Designing a minibinder against a CesT family chaperone

An exposed strand edge poses a double chemical problem: its backbone needs hydrogen-bond partners, while the mixed oily and charged side chains around it need a complementary cover. The target here is a CesT family type III secretion system chaperone from Noviherbaspirillum, possibly a single domain of the protein, and the binder has 81 residues. All structures and binding effects described here are computed, not measured.

Target sequence: MHVSHSRPTSSPPAGSGFSQRLQFMLQQLNIPVTPGPAADAYLLRFTDEPNIYVMSAASGTVLHAACEAAVLPPAPPSAMLSGLLALNHKPSGDLDATVSLDTRTGTVVVSSRHLLSAVDSAMLNTILSAIRRKTNAVQGVLTGSPAANMHRPAHRSWKG

Starting binder: MDWAWFFYIIHLFRRFRRRRKSRRLRARAIVFSSDDDGGSSVAVVEYELVDDDGRPLAIVVYYYKDANGRKIEIIAIRILR

Modelled complex:
């Protein structure tokens, strides 16, 4: 007889690599990925949503999530740049993604980094949602948003 | 940090998959396709991406699901160099 200690957890098994842990977490979030060869990075694309990259970093100890949110226009107005910087102000302290600029391409990148060992499926869902929200905010700053498109999809009721 | 490698590989994959006929992208195909209950489909394809010399550069697994117009694509990349 063995000590009974089996308890389902939302964490992947100990000793799992990045790919195995990520696949497990995605499946728990009902994102259909089949088991496959170990991978270093995943691109996740959903209809009408930004593409989100999830990557291994620091020799497999860090999960890095990122989205290429927008490309700056040439000679961007200073108010646009200030608006982007203001998005990095986070007085509440909850998980939040960082807005940065790849100056080589003019691409505005929204990203966050996490110790892989601290990420379970609930945390991954929080990370993906934070990336999505900040990406939408970046795009809003770049459009200047005064009624350019009145029909935005309403977030009525859904479970994610 | 090293996201430039992953973006480069993803860019090459999407470019060569669009062309379909590139010598640099070789399908090794674990293809599963299922049409059930009104137009749902699933496909999984494994590719090998090679450099100009034919040496392996990355393994790419492409996962596609379409359920009544809601599409999910997952591209998993293992960099070999």
């Amino acid at each position: 007889m063995h000590v009974s200690h089996s308890r389902p957890t939302s964490s992947p098994p100990a000793g799992s690599g990045f790919s195995q842990r990520l696949q497990f977490m995605l499946q728990q979030l009902n994102i259909p990925v089949t088991p496959g060869p170990a991978a270093d990075a995943y691109l996740l694309r959903f209809t009408d949503e930004p593409n989100i990259y999830v990557m291994s970093a620091a020799s497999g100890t860090v999960l890095h999530a990122a989205c290429e949110a927008a490309v700056l226009p040439p000679a961007p107005p200073s108010a646009m740049l200030s608006g982007l910087l203001a998005l990095n102000h986070k007085p509440s302290g909850d998980l939040d993604a960082t807005v940065s600029l790849d100056t080589r391409t003019g691409t505005v990148v929204v990203s966050s980094r996490h110790l892989l060992s601290a990420v379970d499926s609930a945390m991954l869902n929080t990370i993906l949602s934070a990336i999505r929200r900040k990406t939408n905010a970046v795009q809003g700053v770049l459009t200047g948003s005064p009624a350019a498109n009145m029909h935005r999809p309403a977030h009525r009721s859904w479970k994610g | 940090m090293d996201w430039a490698w992953f973006f480069y590989i993803i860019h090459l994959f999407r470019r060569f998959r669009r062309r379909r006929k590139s010598r640099r992208l070789r399908a090794r195909a674990i293809v599963f396709s299922s049409d059930d209950d009104g137009g749902s489909s699933v496909a999984v394809v494994e590719y090998e991406l090679v450099d100009d010399d034919g040496r392996p550069l990355a393994i790419v697994v492409y996962y596609y699901k379409d359920a009544n117009g809601r599409k999910i694509e997952i591209i998993a990349i293992r960099i070999l160099r």

In the starting model, the binder's fourth strand pairs with the target's edge, with binder K71, E73, I75 and I77 bonding to the backbone between target T47 and D40. The binder's first helix lies across target A41, L43, Y53 and M55, and its third strand covers the target loop from P32 to P37. Each candidate is compared with the baseline, the best design so far.

The first candidate is G69->S, and predicted binding worsens sharply. Binder G69 sits in a loop and only grazes target T47; serine makes no lasting contact. Elsewhere, binder I10 leaves target L43 and binder V61 leaves target P37. The local contacts do not explain the penalty, but the loop may need a backbone shape that glycine adopts more easily.

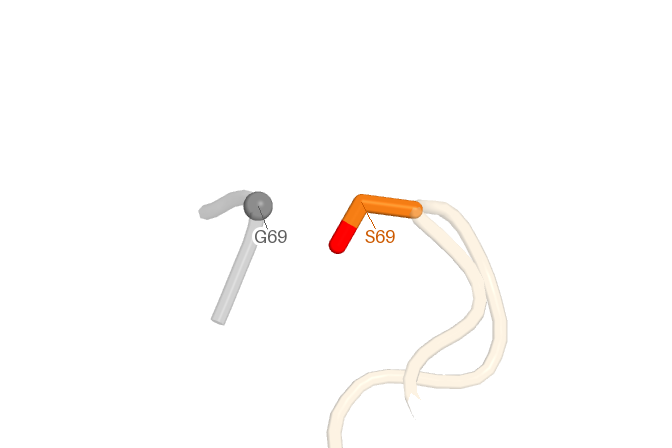
G69->S, with the old binder laid onto the new pose and no target residue near enough to draw; close-ups show old side chains in gray, new ones in orange and target residues in blue. The close-ups each come from a single predicted structure, whose polar contacts are dashed; the text counts only contacts that most of the models share.

With I10->H/K71->R/I72->L, the target is predicted to find a looser partner. In the helix, histidine keeps the packing on target L43 and Y53 and adds a hydrogen bond to Y53. On the fourth strand, leucine stays on target F46 but trades P32 for I31, while arginine loses the hydrogen bonds that lysine's position makes with T47. Fraying of the strand pairing is a plausible cause, though no swap is isolated.

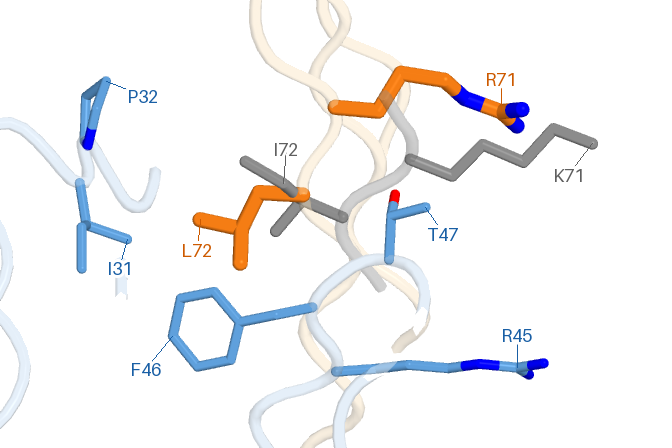
I72->L and K71->R beside target I31, P32, R45, F46 and T47.

F6->V comes out ahead of the baseline in predicted binding. Phenylalanine at this helix position rests on target D40, A41 and M55. Valine keeps A41 and M55 and exchanges the acidic D40 for Y53, while binder I77 gains packing on A41. The smaller side chain may let helix and strand settle together around that alanine. This design becomes the baseline.

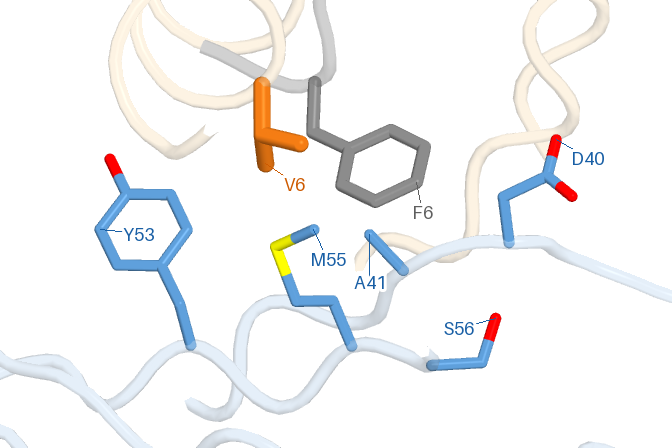
F6->V among target D40, A41, Y53, M55 and S56.

For F7->M/I75->A/A76->L, the computed call is much worse. Helix position 7 moves from target Y53 and E68 to D102 and V109 as the pose shifts. On the strand, alanine at 75 keeps the backbone bond to target L43 but no longer packs against it, and leucine at 76 adds A39 to its Y42 contact. Thinning the hydrophobic contact in the middle of the strand may contribute, but the swaps cannot be separated.

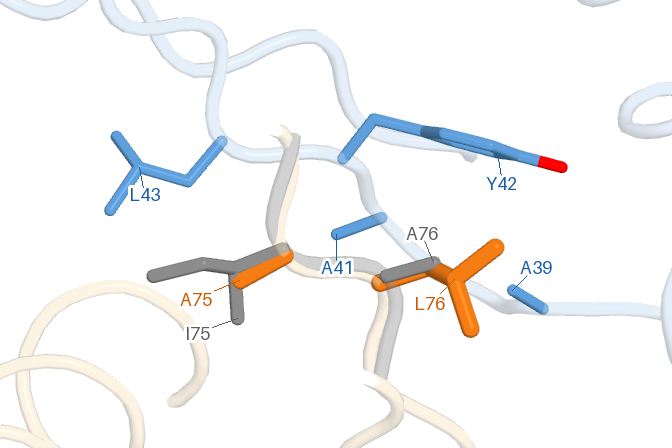
A76->L and I75->A with target A39, A41, Y42 and L43.

H11->K/R70->Q/K71->Q appears neutral in the predictions, so the baseline stays. Lysine in the helix turns a hydrogen bond with target E68 into a salt bridge, while glutamine at 70 gives up a salt bridge with target E49. These changes may cancel, or both may matter little. Glutamine at 71 preserves the bonds to target T47, so that pairing does not require lysine.

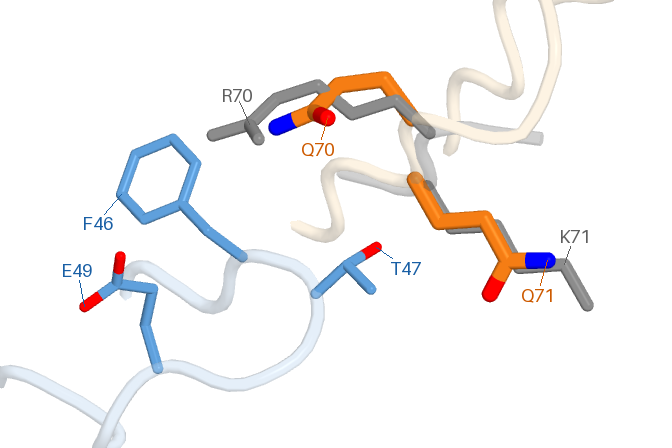
K71->Q and R70->Q near target F46, T47 and E49.

The next candidate is V6->H/I74->V/R78->K, and predicted binding improves. Histidine leaves target A41 and Y53 to lie on M55 and H64. Valine at 74 keeps isoleucine's contacts with target V33 and L44. Lysine at 78 packs on target A38 and forms a salt bridge with D40, both of which arginine only brushes. The pose also shifts: binder M1 and W3 leave target M55, binder W5 packs on D40 and hydrogen-bonds to the S56 backbone, and binder F7 reaches D102. The gain may come from this reseating of the helix, but no single swap can be credited. All three carry forward into the new baseline.

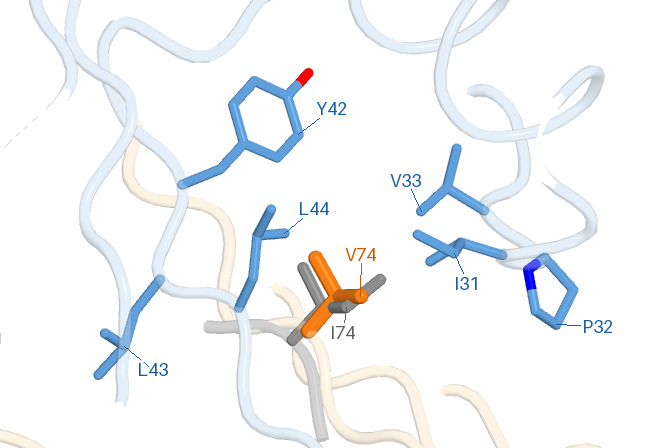
I74->V with target I31, P32, V33, Y42, L43 and L44.

With R70->K, the target is expected to find an essentially unchanged partner. Both residues, at the start of the fourth strand, make only glancing contact with target T47. The swap keeps the positive charge at a peripheral position, and it is not adopted.

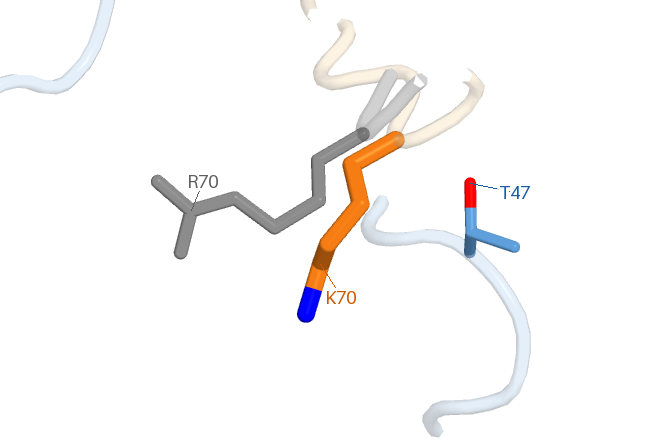
R70->K next to target T47.

I9->L/R70->M/K78->I falls far behind the baseline in predicted binding. Binder I9 packs on target A41 and M55, whereas leucine finds no stable contact. Methionine at 70 stays peripheral, and isoleucine at 78 trades the A38 contact and D40 salt bridge for packing on P37 and A39. Binder W5 also loses its bond to target S56, and binder Y63 its bond to T34. Side-chain shape may matter at position 9, though the other swaps could share the blame.

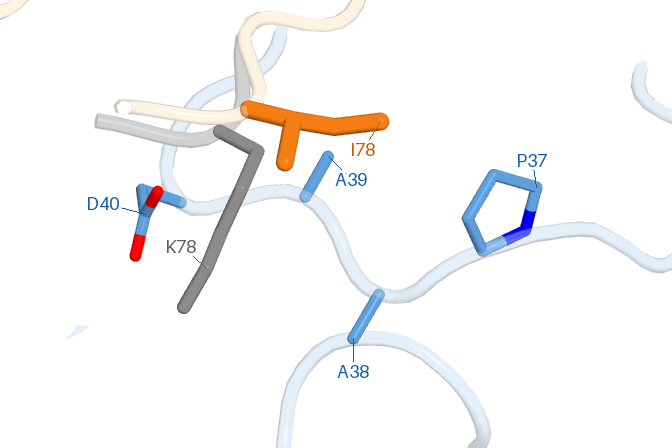
K78->I beside target P37, A38, A39 and D40.

For R14->Q/K65->Y/E73->H, the modelled verdict is much weaker binding. Glutamine in the helix loses arginine's salt bridge with target E68. Histidine at 73 keeps the backbone pairing and packing with target R45 but loses that salt bridge too. Tyrosine on the third strand rests on target P32, as lysine does. The pose shifts, and binder W5 comes away from target D40 and S56. Removing two complementary charges at once is a reasonable, unproven explanation.

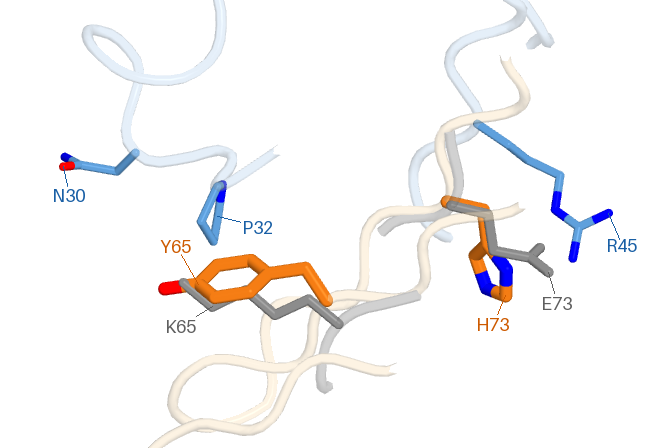
E73->H and K65->Y with target N30, P32 and R45.

F13->K appears to compromise predicted binding severely. In the baseline, this helix phenylalanine covers target A41, Y42, L43 and Y53, while lysine scarcely reaches Y53. The pose moves, and the helix loses its contacts with target S56 and H64 and its salt bridge with E68. A flexible, charged chain is probably a poor replacement for a broad ring on this largely hydrophobic patch.

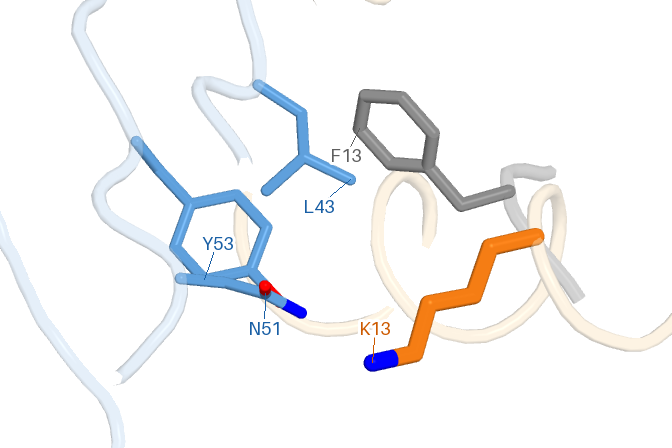
F13->K, with the old binder laid onto the new pose, near target L43, N51 and Y53.

The following candidate is K78->Q, and predicted binding holds. Glutamine loses the salt bridge with target D40 but keeps A38 and adds P37, while binder V74 gains contact with target Y42. The salt bridge therefore seems dispensable, which argues against its loss alone explaining the earlier candidate with isoleucine here. The baseline keeps lysine.

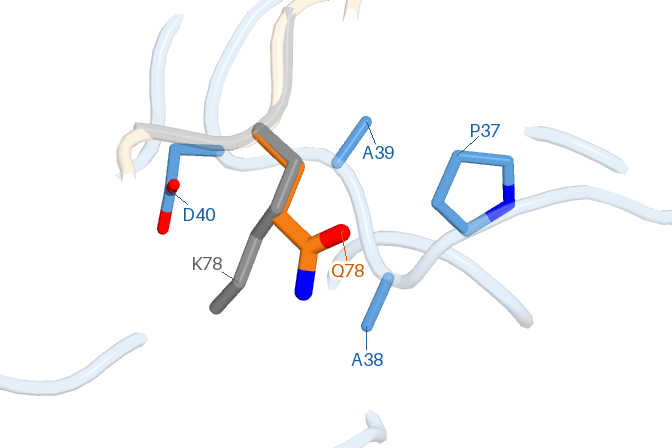
K78->Q beside target P37, A38, A39 and D40.

With E46->L, the target is predicted to find a far looser partner. This position on the binder's second strand hardly meets target P37 with either side chain. Yet the helix contacts rearrange, with binder W5 leaving target D40 and S56 and binder H6 moving from H64 to A41. Direct contacts do not account for this; an effect on the binder's own fold is possible.

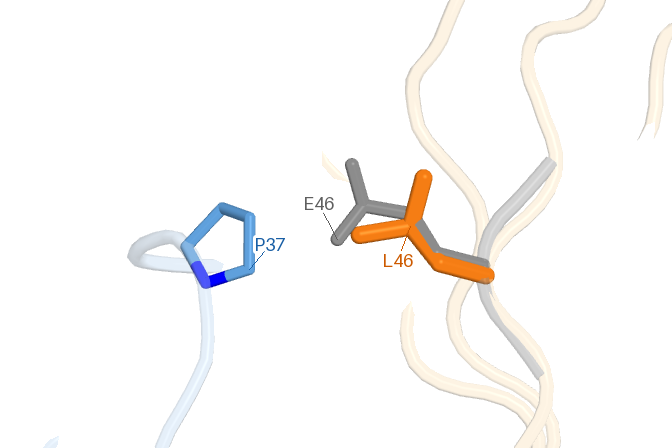
E46->L near target P37.

F13->L finishes far behind the baseline in the predictions. Leucine is hydrophobic, but it holds none of phenylalanine's contacts with target A41, Y42, L43 and Y53. The pose shifts, and binder W5 and H6 again lose their hold on target S56 and H64. Taken with the lysine result, this suggests that the patch needs the ring's size and flat shape as well as its oiliness.

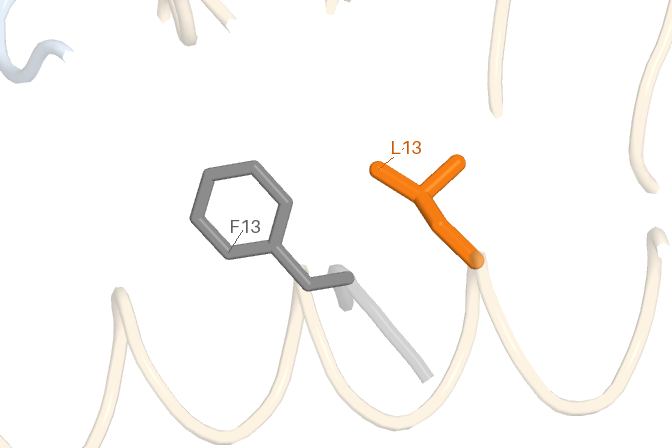
F13->L, with the old binder laid onto the new pose and no target residue near enough to draw.

For F7->L/Y63->H/A76->L, the computed call is worse. Leucine at 7 only skims target D102, where phenylalanine packs. On the third strand, histidine loses tyrosine's packing on target V33 and T34 and its hydrogen bond to the T34 backbone. Leucine at 76 again adds target A39, and the pose shifts. Lost aromatic coverage may be responsible, but both candidates containing A76->L lose, so crowding there is also possible.

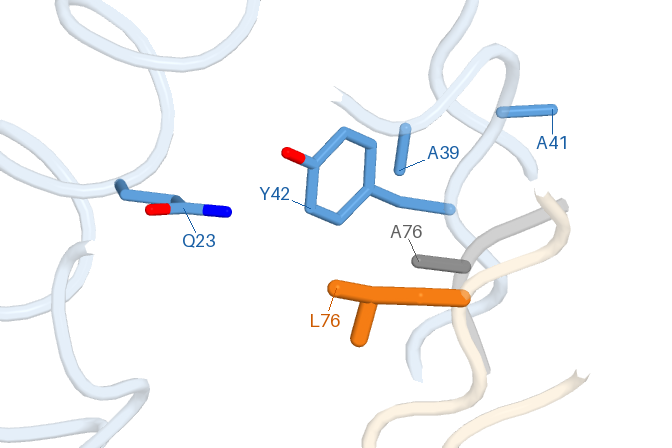
A76->L with target Q23, A39, A41 and Y42.

W5->Q appears to weaken binding in the model. Tryptophan near the start of the helix packs on target D40 and hydrogen-bonds to the S56 backbone. Glutamine can also donate a hydrogen bond, but makes no lasting contact, and binder F7 and I10 lose their packing on target D102 and E68. The rigid indole probably helps by supplying a packing surface and a well-placed donor together.

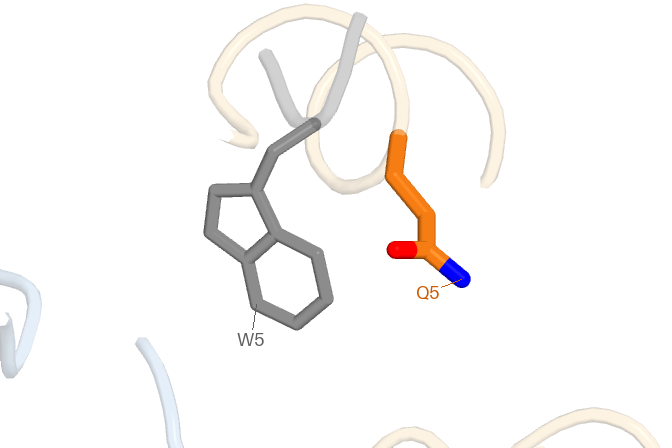
W5->Q, with the old binder laid onto the new pose and no target residue near enough to draw.

The best design overall carries F6->H/I74->V/R78->K relative to the start, reached by way of valine at position 6. It is predicted to bind better than the starting binder, and its interface is modelled with confidence.

Final binder: MDWAWHFYIIHLFRRFRRRRKSRRLRARAIVFSSDDDGGSSVAVVEYELVDDDGRPLAIVVYYYKDANGRKIEVIAIKILR

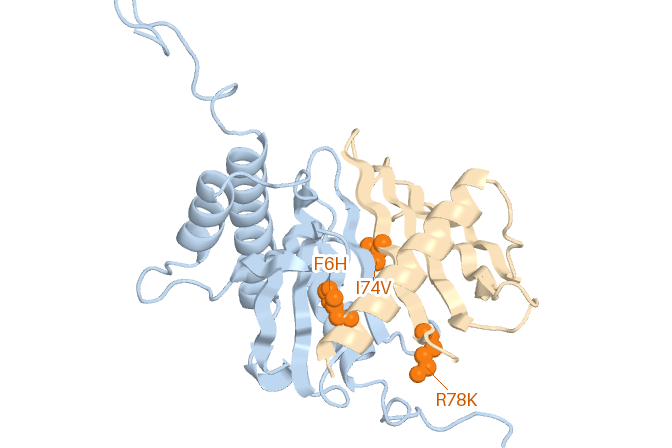
The final complex, with the target in pale blue, the binder in pale orange and side chains that differ from the start as orange spheres.

The predictions favor a binder that pairs a strand with the target's edge from D40 to T47 and lays a helix on the neighbouring hydrophobic face. The clearest side-chain preferences are phenylalanine at binder 13, over target A41, Y42, L43 and Y53, and tryptophan at binder 5, by target D40 and S56. Combined swaps give weaker support for isoleucine at binder 9 and 75, tyrosine at 63, histidine at 6 against target M55 and H64, and the charge pairs of binder R14 with target E68 and binder E73 with target R45. There is some latitude at the rim, where binder 70 accepts arginine or lysine and 78 accepts lysine or glutamine. The predictions argue against replacing the rings at 5 and 13 with smaller or polar groups, disturbing the backbone pairing at target T47, or assuming that binder G69 and E46 are free to change because they make so little contact with the target.